Researcher: The target is a 2Fe-2S ferredoxin from Gammaproteobacteria.

Target sequence: MAKIIFKRGDETFDINMPEGARVVHAAHKLKLPEIPADCRGQCQCGTCHVHVDPSWLDKINPMDLDSMELFLLERSKNYDEKYSRLSCEIYITEKLDGLTLNLVDDNIKK

Starting minibinder: SKEEFNEVLREMLEKLKELLKKIKKLLRSSSSTSAEFESALREYRSMFRSFKRYVKANEDEHDDDNPIYKELIRVYFKAKRSLRKLKKKVESQ

All structures here, and every verdict on whether binding rises, falls or holds, are computed rather than measured. Does F48W, in the binder's second helix, tend to improve or spoil predicted binding?

Modeller: It seems to do neither, so we keep the starting sequence as the working design. F48 rests against the target's S67, M68 and F71. The larger tryptophan keeps M68 and F71 but leaves S67, with no evident benefit from its extra surface.

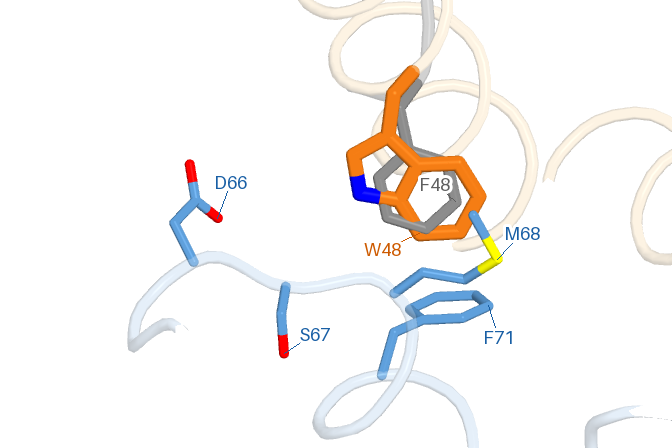
F48W near target D66, S67, M68 and F71, with the old side chain gray, the new one orange and target residues blue. In every panel, a dashed line is a polar contact in that particular model; some don't hold up in repeat predictions, and the text doesn't count them.

Researcher: Evaluate F77A, in the binder's third helix: is the predicted binder better, worse or equivalent?

Modeller: Worse, so F77 stays. Its ring spans the target's Q44, M68, L72 and E89, whereas alanine reaches only Q44. Losing the hydrophobic contact with M68 and L72 probably contributes.

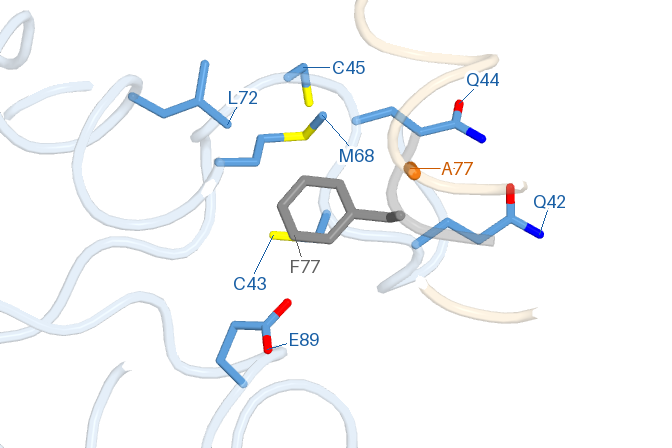
F77A with target Q44, M68, L72 and E89.

Researcher: Is the expected effect of R81K, a turn further along, positive, negative or null?

Modeller: Null, and it is not kept. Binder R81 lies near target R22, positive charge beside positive charge. Lysine avoids that encounter but finds no lasting partner.

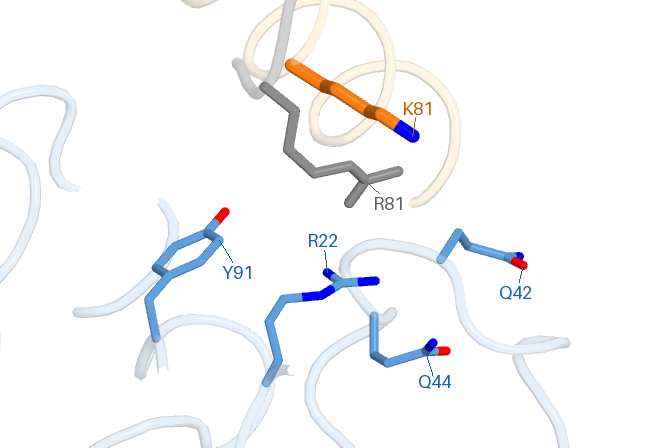
R81K with target R22, Q42, Q44 and Y91.

Researcher: How would R84H, later in that helix, change the modelled interaction?

Modeller: It would strengthen it, and this mutant becomes the working design. Arginine leans on target Y91, while histidine holds no consistent contact. Elsewhere, binder K52 gains a salt bridge to target D66, and binder F48 loses target F71. The benefit may be indirect, as the contacts at 84 do not explain it.

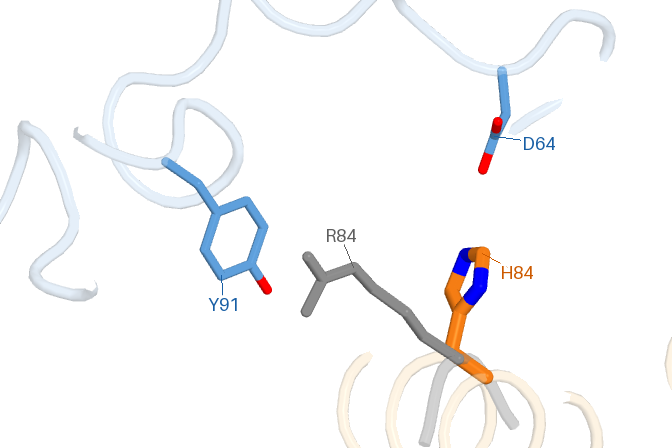
R84H with target D64 and Y91.

Researcher: How does F77L alter predicted recognition of the target?

Modeller: Recognition worsens sharply, so we retain phenylalanine. The ring now touches target Q44, M68 and L72, and leucine keeps only M68. In this setting the smaller side chain seems to leave the patch poorly covered, although size cannot be everything, since alanine cost less in the starting design.

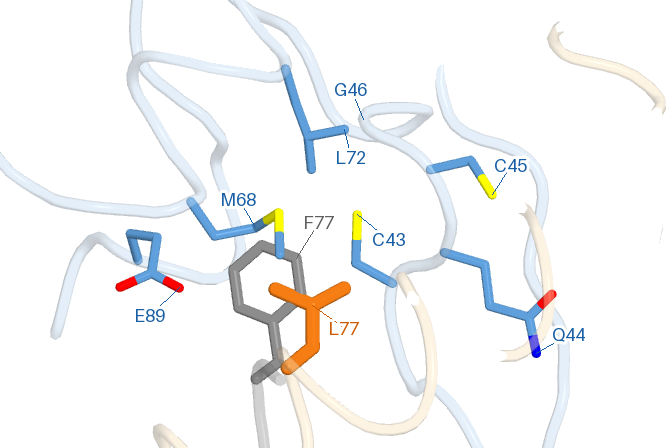
F77L with target Q44, M68 and L72.

Researcher: Does R81H tend to help or harm predicted binding?

Modeller: It tends to harm it, and is set aside. Histidine removes the like-charge pairing with target R22 but makes no stable contact of its own. Relieving repulsion ought to help, so the contacts leave this loss unexplained.

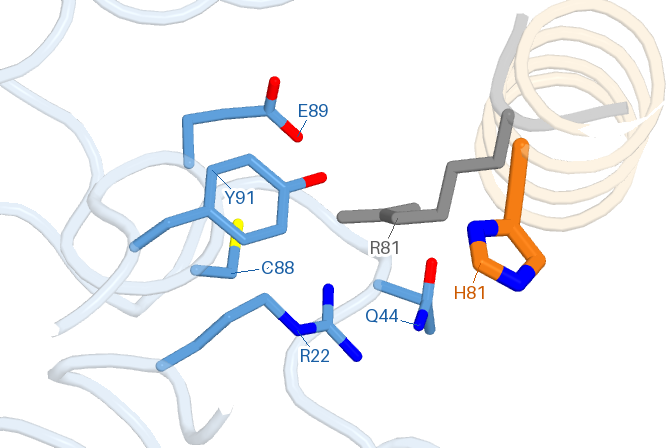
R81H with target R22, E89 and Y91.

Researcher: Evaluate Y76D, also in the third helix: better, worse or equivalent in the model?

Modeller: Far worse, and the mutant cannot be placed reliably on the target. Y76, which we keep, lies against target M68. Aspartate replaces a broad ring with a short, charged group, probably a poor neighbour for methionine's nonpolar side chain.

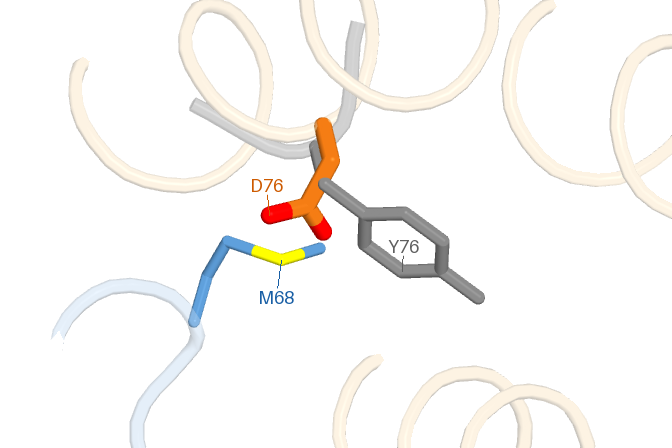
Y76D laid onto the earlier design's pose, beside target M68.

Researcher: Is the predicted effect on affinity of I73Y with R81K, both in that helix, positive, negative or null?

Modeller: Strongly negative, with no trustworthy bound arrangement, so neither is kept. Binder I73 nestles against target M68 and L72, where tyrosine may be too bulky. R81K, near target R22, was neutral earlier, which casts suspicion on I73Y, but this pair does not isolate it.

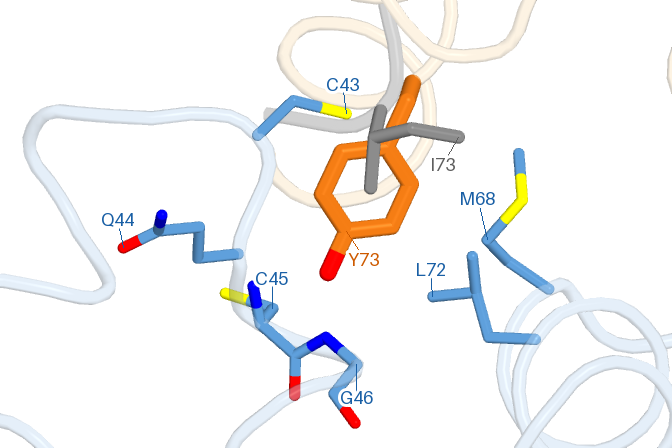
I73Y with target C45, M68 and L72.

Researcher: How would Y69Q with I73F, on neighbouring turns, change the modelled interaction?

Modeller: It would weaken it greatly, leaving the binder's position uncertain, and we drop both. Binder Y69 only grazes target F71, L72 and R75, while I73 meets M68 and L72. Removing the ring at 69, crowding the patch with a ring at 73, or both could be responsible.

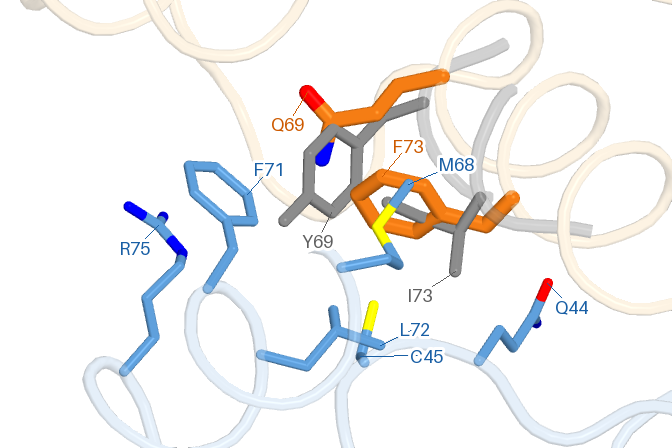
Y69Q and I73F with target M68, F71, L72 and R75.

Researcher: How does I73V alter recognition in the prediction?

Modeller: Recognition improves, and V73 joins H84 in the working design. Valine retains isoleucine's contacts with target M68 and L72, while binder R74 loses touch with target Q44. With the same branched, hydrophobic character and one carbon fewer, valine may let the helix settle more comfortably.

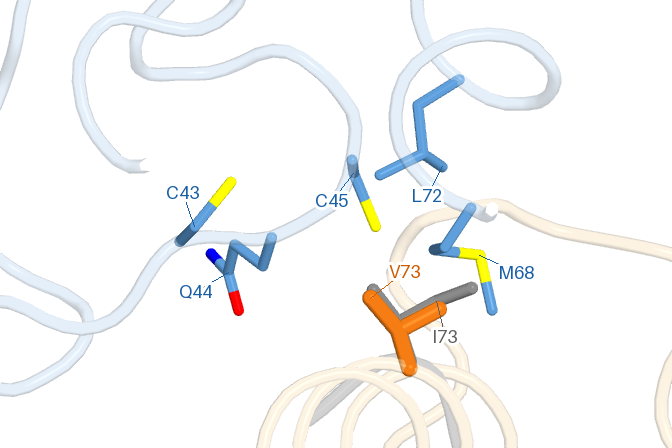
I73V with target C45, M68 and L72.

Researcher: Does R45K, in the binder's second helix, tend to improve or spoil predicted binding?

Modeller: It seems to do neither, and R45 stays. Arginine only brushes target D66, and lysine has no regular partner, so there appears to be little to lose in this arrangement.

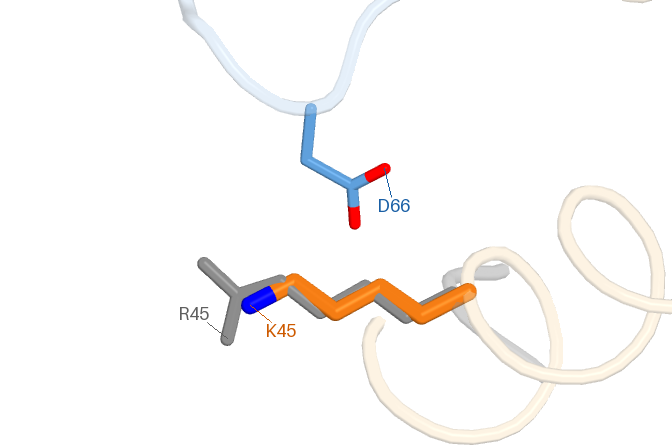
R45K beside target D66.

Researcher: Evaluate R81H with V73 in place: better, worse or equivalent predicted binding?

Modeller: Worse, so it is not adopted. Histidine trades the repulsion from target R22 for a hydrogen bond to target E89. However, D64 in the binder's loop loses its salt bridge to target R75, which may outweigh the local gain.

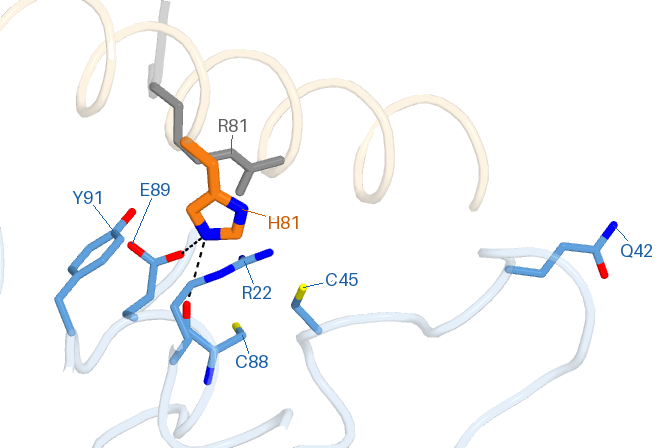
R81H with target R22, E89 and Y91.

Researcher: Is the computed effect of R45K together with R81H positive, negative or null?

Modeller: Negative, and the working design stands. K45 gives up the faint contact with target D66, and H81 again hydrogen-bonds to target E89. Taken singly on this design, R45K is neutral and R81H harmful, so histidine is the likelier cause.

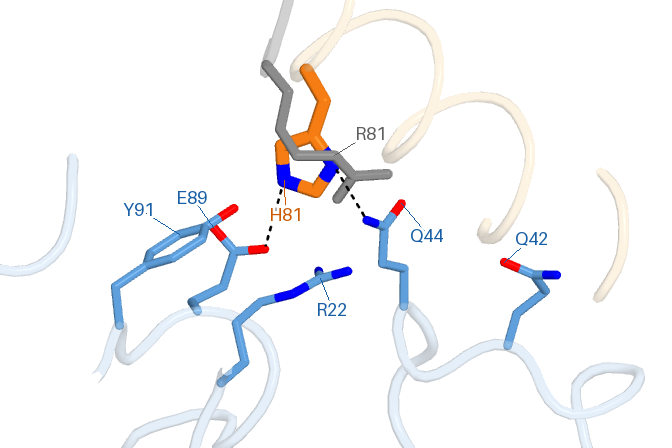
R81H with target R22, E89 and Y91.

Researcher: How would V73W change the predicted interaction?

Modeller: It would weaken it severely, and no dependable bound structure emerges. Valine, which stays, fits against target M68 and L72. Every mutant with an aromatic ring at 73 has fared badly, and this single mutation is the clearest suggestion that space there is tight.

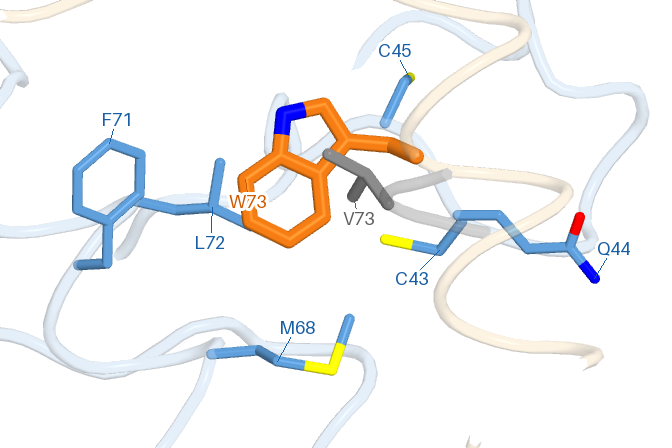
V73W with target M68, F71 and L72.

Researcher: How does F48W alter modelled recognition, now that V73 and H84 are present?

Modeller: Recognition worsens greatly, so F48 remains. Phenylalanine touches target S67 and M68. Tryptophan keeps those and adds F71 and a hydrogen bond to the backbone of target D66. The contacts do not explain the decline, and a mutation tolerated in the starting design proves costly in this one.

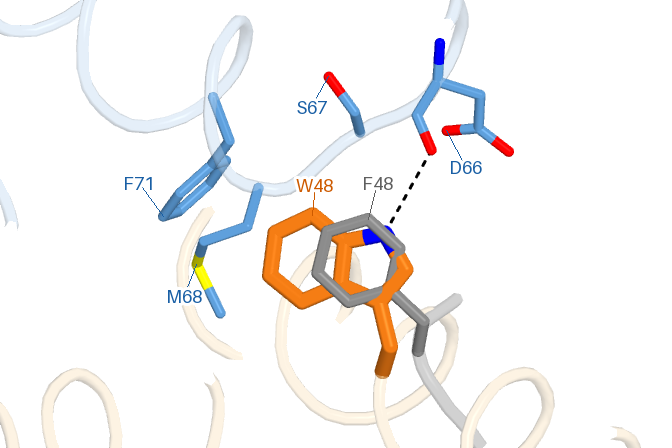
F48W with target D66, S67, M68 and F71.

Researcher: Does F77L combined with R81H tend to improve or spoil predicted binding?

Modeller: It tends to improve it, and both enter the working design. Leucine keeps target M68 and exchanges L72 for C43. Histidine replaces the repulsion from target R22 with close contact to R22 and Y91, and hydrogen-bonds to Y91.

The second helix changes partners too. Binder Y44 meets target S67, and binder R45 forms a salt bridge with target D64 while lying against D66. Binder K52 and K56 lose target D66 and F71 respectively. Each mutation was harmful alone, though F77L was assessed before V73 arrived. Together they may let the binder seat differently, so the credit goes to the pair.

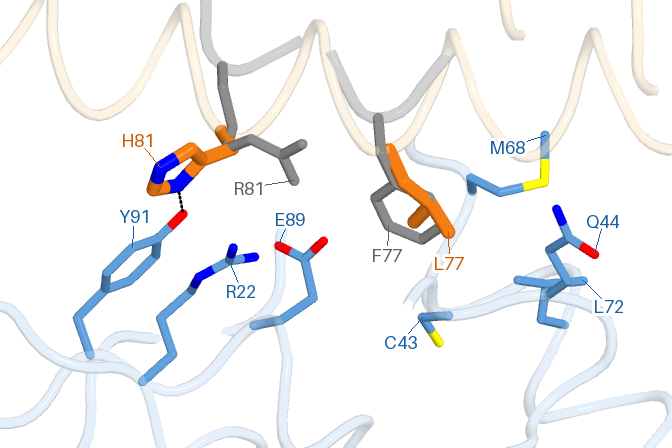
F77L and R81H with target R22, C43, M68, L72 and Y91.

Researcher: Evaluate R45K on this design: is the predicted binder better, worse or equivalent?

Modeller: Much worse, so we keep arginine. Lysine holds neither target D64 nor D66, and binder Y44 and F48 lose target S67 and F71. Salt bridges from binder K52 to target D66 and binder K80 to target E89 do not compensate. Arginine's broad, flat charged group seems to matter now that it is engaged, which would explain why the swap was harmless earlier.

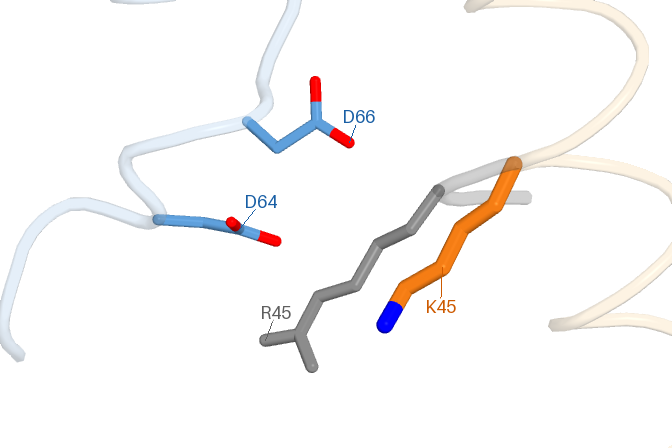
R45K with target D64 and D66.

Researcher: Is the effect of Y76F on predicted affinity positive, negative or null?

Modeller: Strongly negative, and Y76 stays. Both rings touch target M68, yet binder Y44, R45 and F48 lose their close contacts with target S67, D66 and F71 respectively. The hydroxyl may help maintain this seating, but it shows no hydrogen bond to the target, so the cause is unclear.

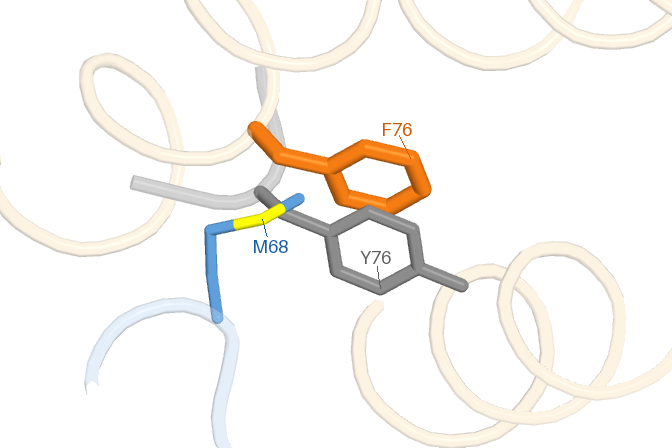
Y76F beside target M68.

Researcher: How would K56L, in the binder's second helix, change the modelled interaction?

Modeller: It would strengthen it, and L56 is carried forward. Lysine only skims target F71, whereas leucine sits against the ring, a plausible gain from giving an aromatic surface a nonpolar partner. Binder R49 also reaches target D66, although binder H62 loses its hydrogen bond to target R75.

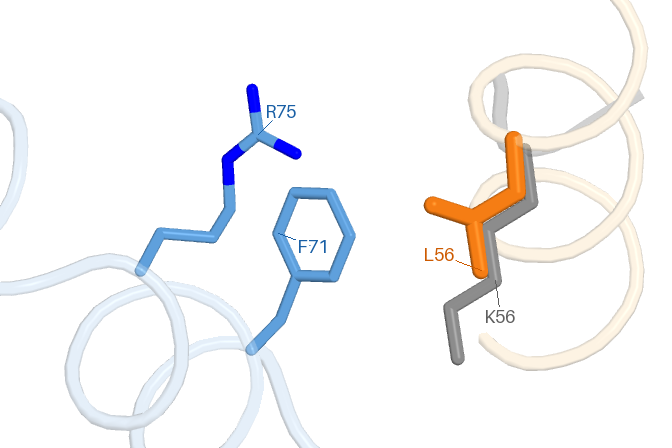
K56L with target F71 and R75.

Researcher: Which design is best overall?

Modeller: The one carrying K56L, I73V, F77L, R81H and R84H. It is predicted to bind far better than the starting design, with a confidently modelled interface.

Its sequence: SKEEFNEVLREMLEKLKELLKKIKKLLRSSSSTSAEFESALREYRSMFRSFKRYVLANEDEHDDDNPIYKELVRVYLKAKHSLHKLKKKVESQ

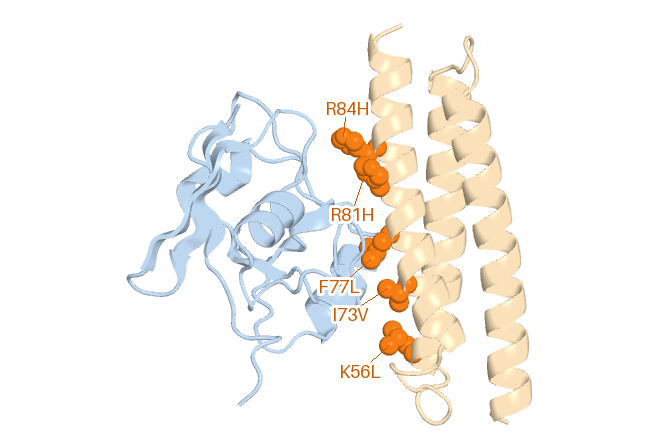
The final complex, with the target pale blue, the binder pale orange and side chains that differ from the start as orange spheres.

Researcher: What does this target want from a binder?

Modeller: The predictions favor a closely fitted hydrophobic cover for the target's M68, F71 and L72. Binder F48, F51, V73, Y76 and L77 surround M68, and V73 also meets L72. Binder F48, K52, L56 and Y69 flank F71. Position 73 does best with a small branched side chain, 76 with tyrosine, 48 with phenylalanine and 56 with leucine rather than lysine.

Around that core, the modelled interface pairs opposite charges. Binder R45 and K80 bridge to target D64, binder R49 to target D66, and binder E59 and D64 to target R75. Of these binder positions only 45 was varied, and arginine is preferred once it engages. Histidines at 81 and 84 lie against target Y91, but H81 and L77 are favored only as a pair.

The predictions argue against aromatic rings at 73, tryptophan at 48, aspartate or phenylalanine at 76, and alanine at 77. They also caution against counting on extra contacts, or on a mutation behaving the same way once other positions have changed.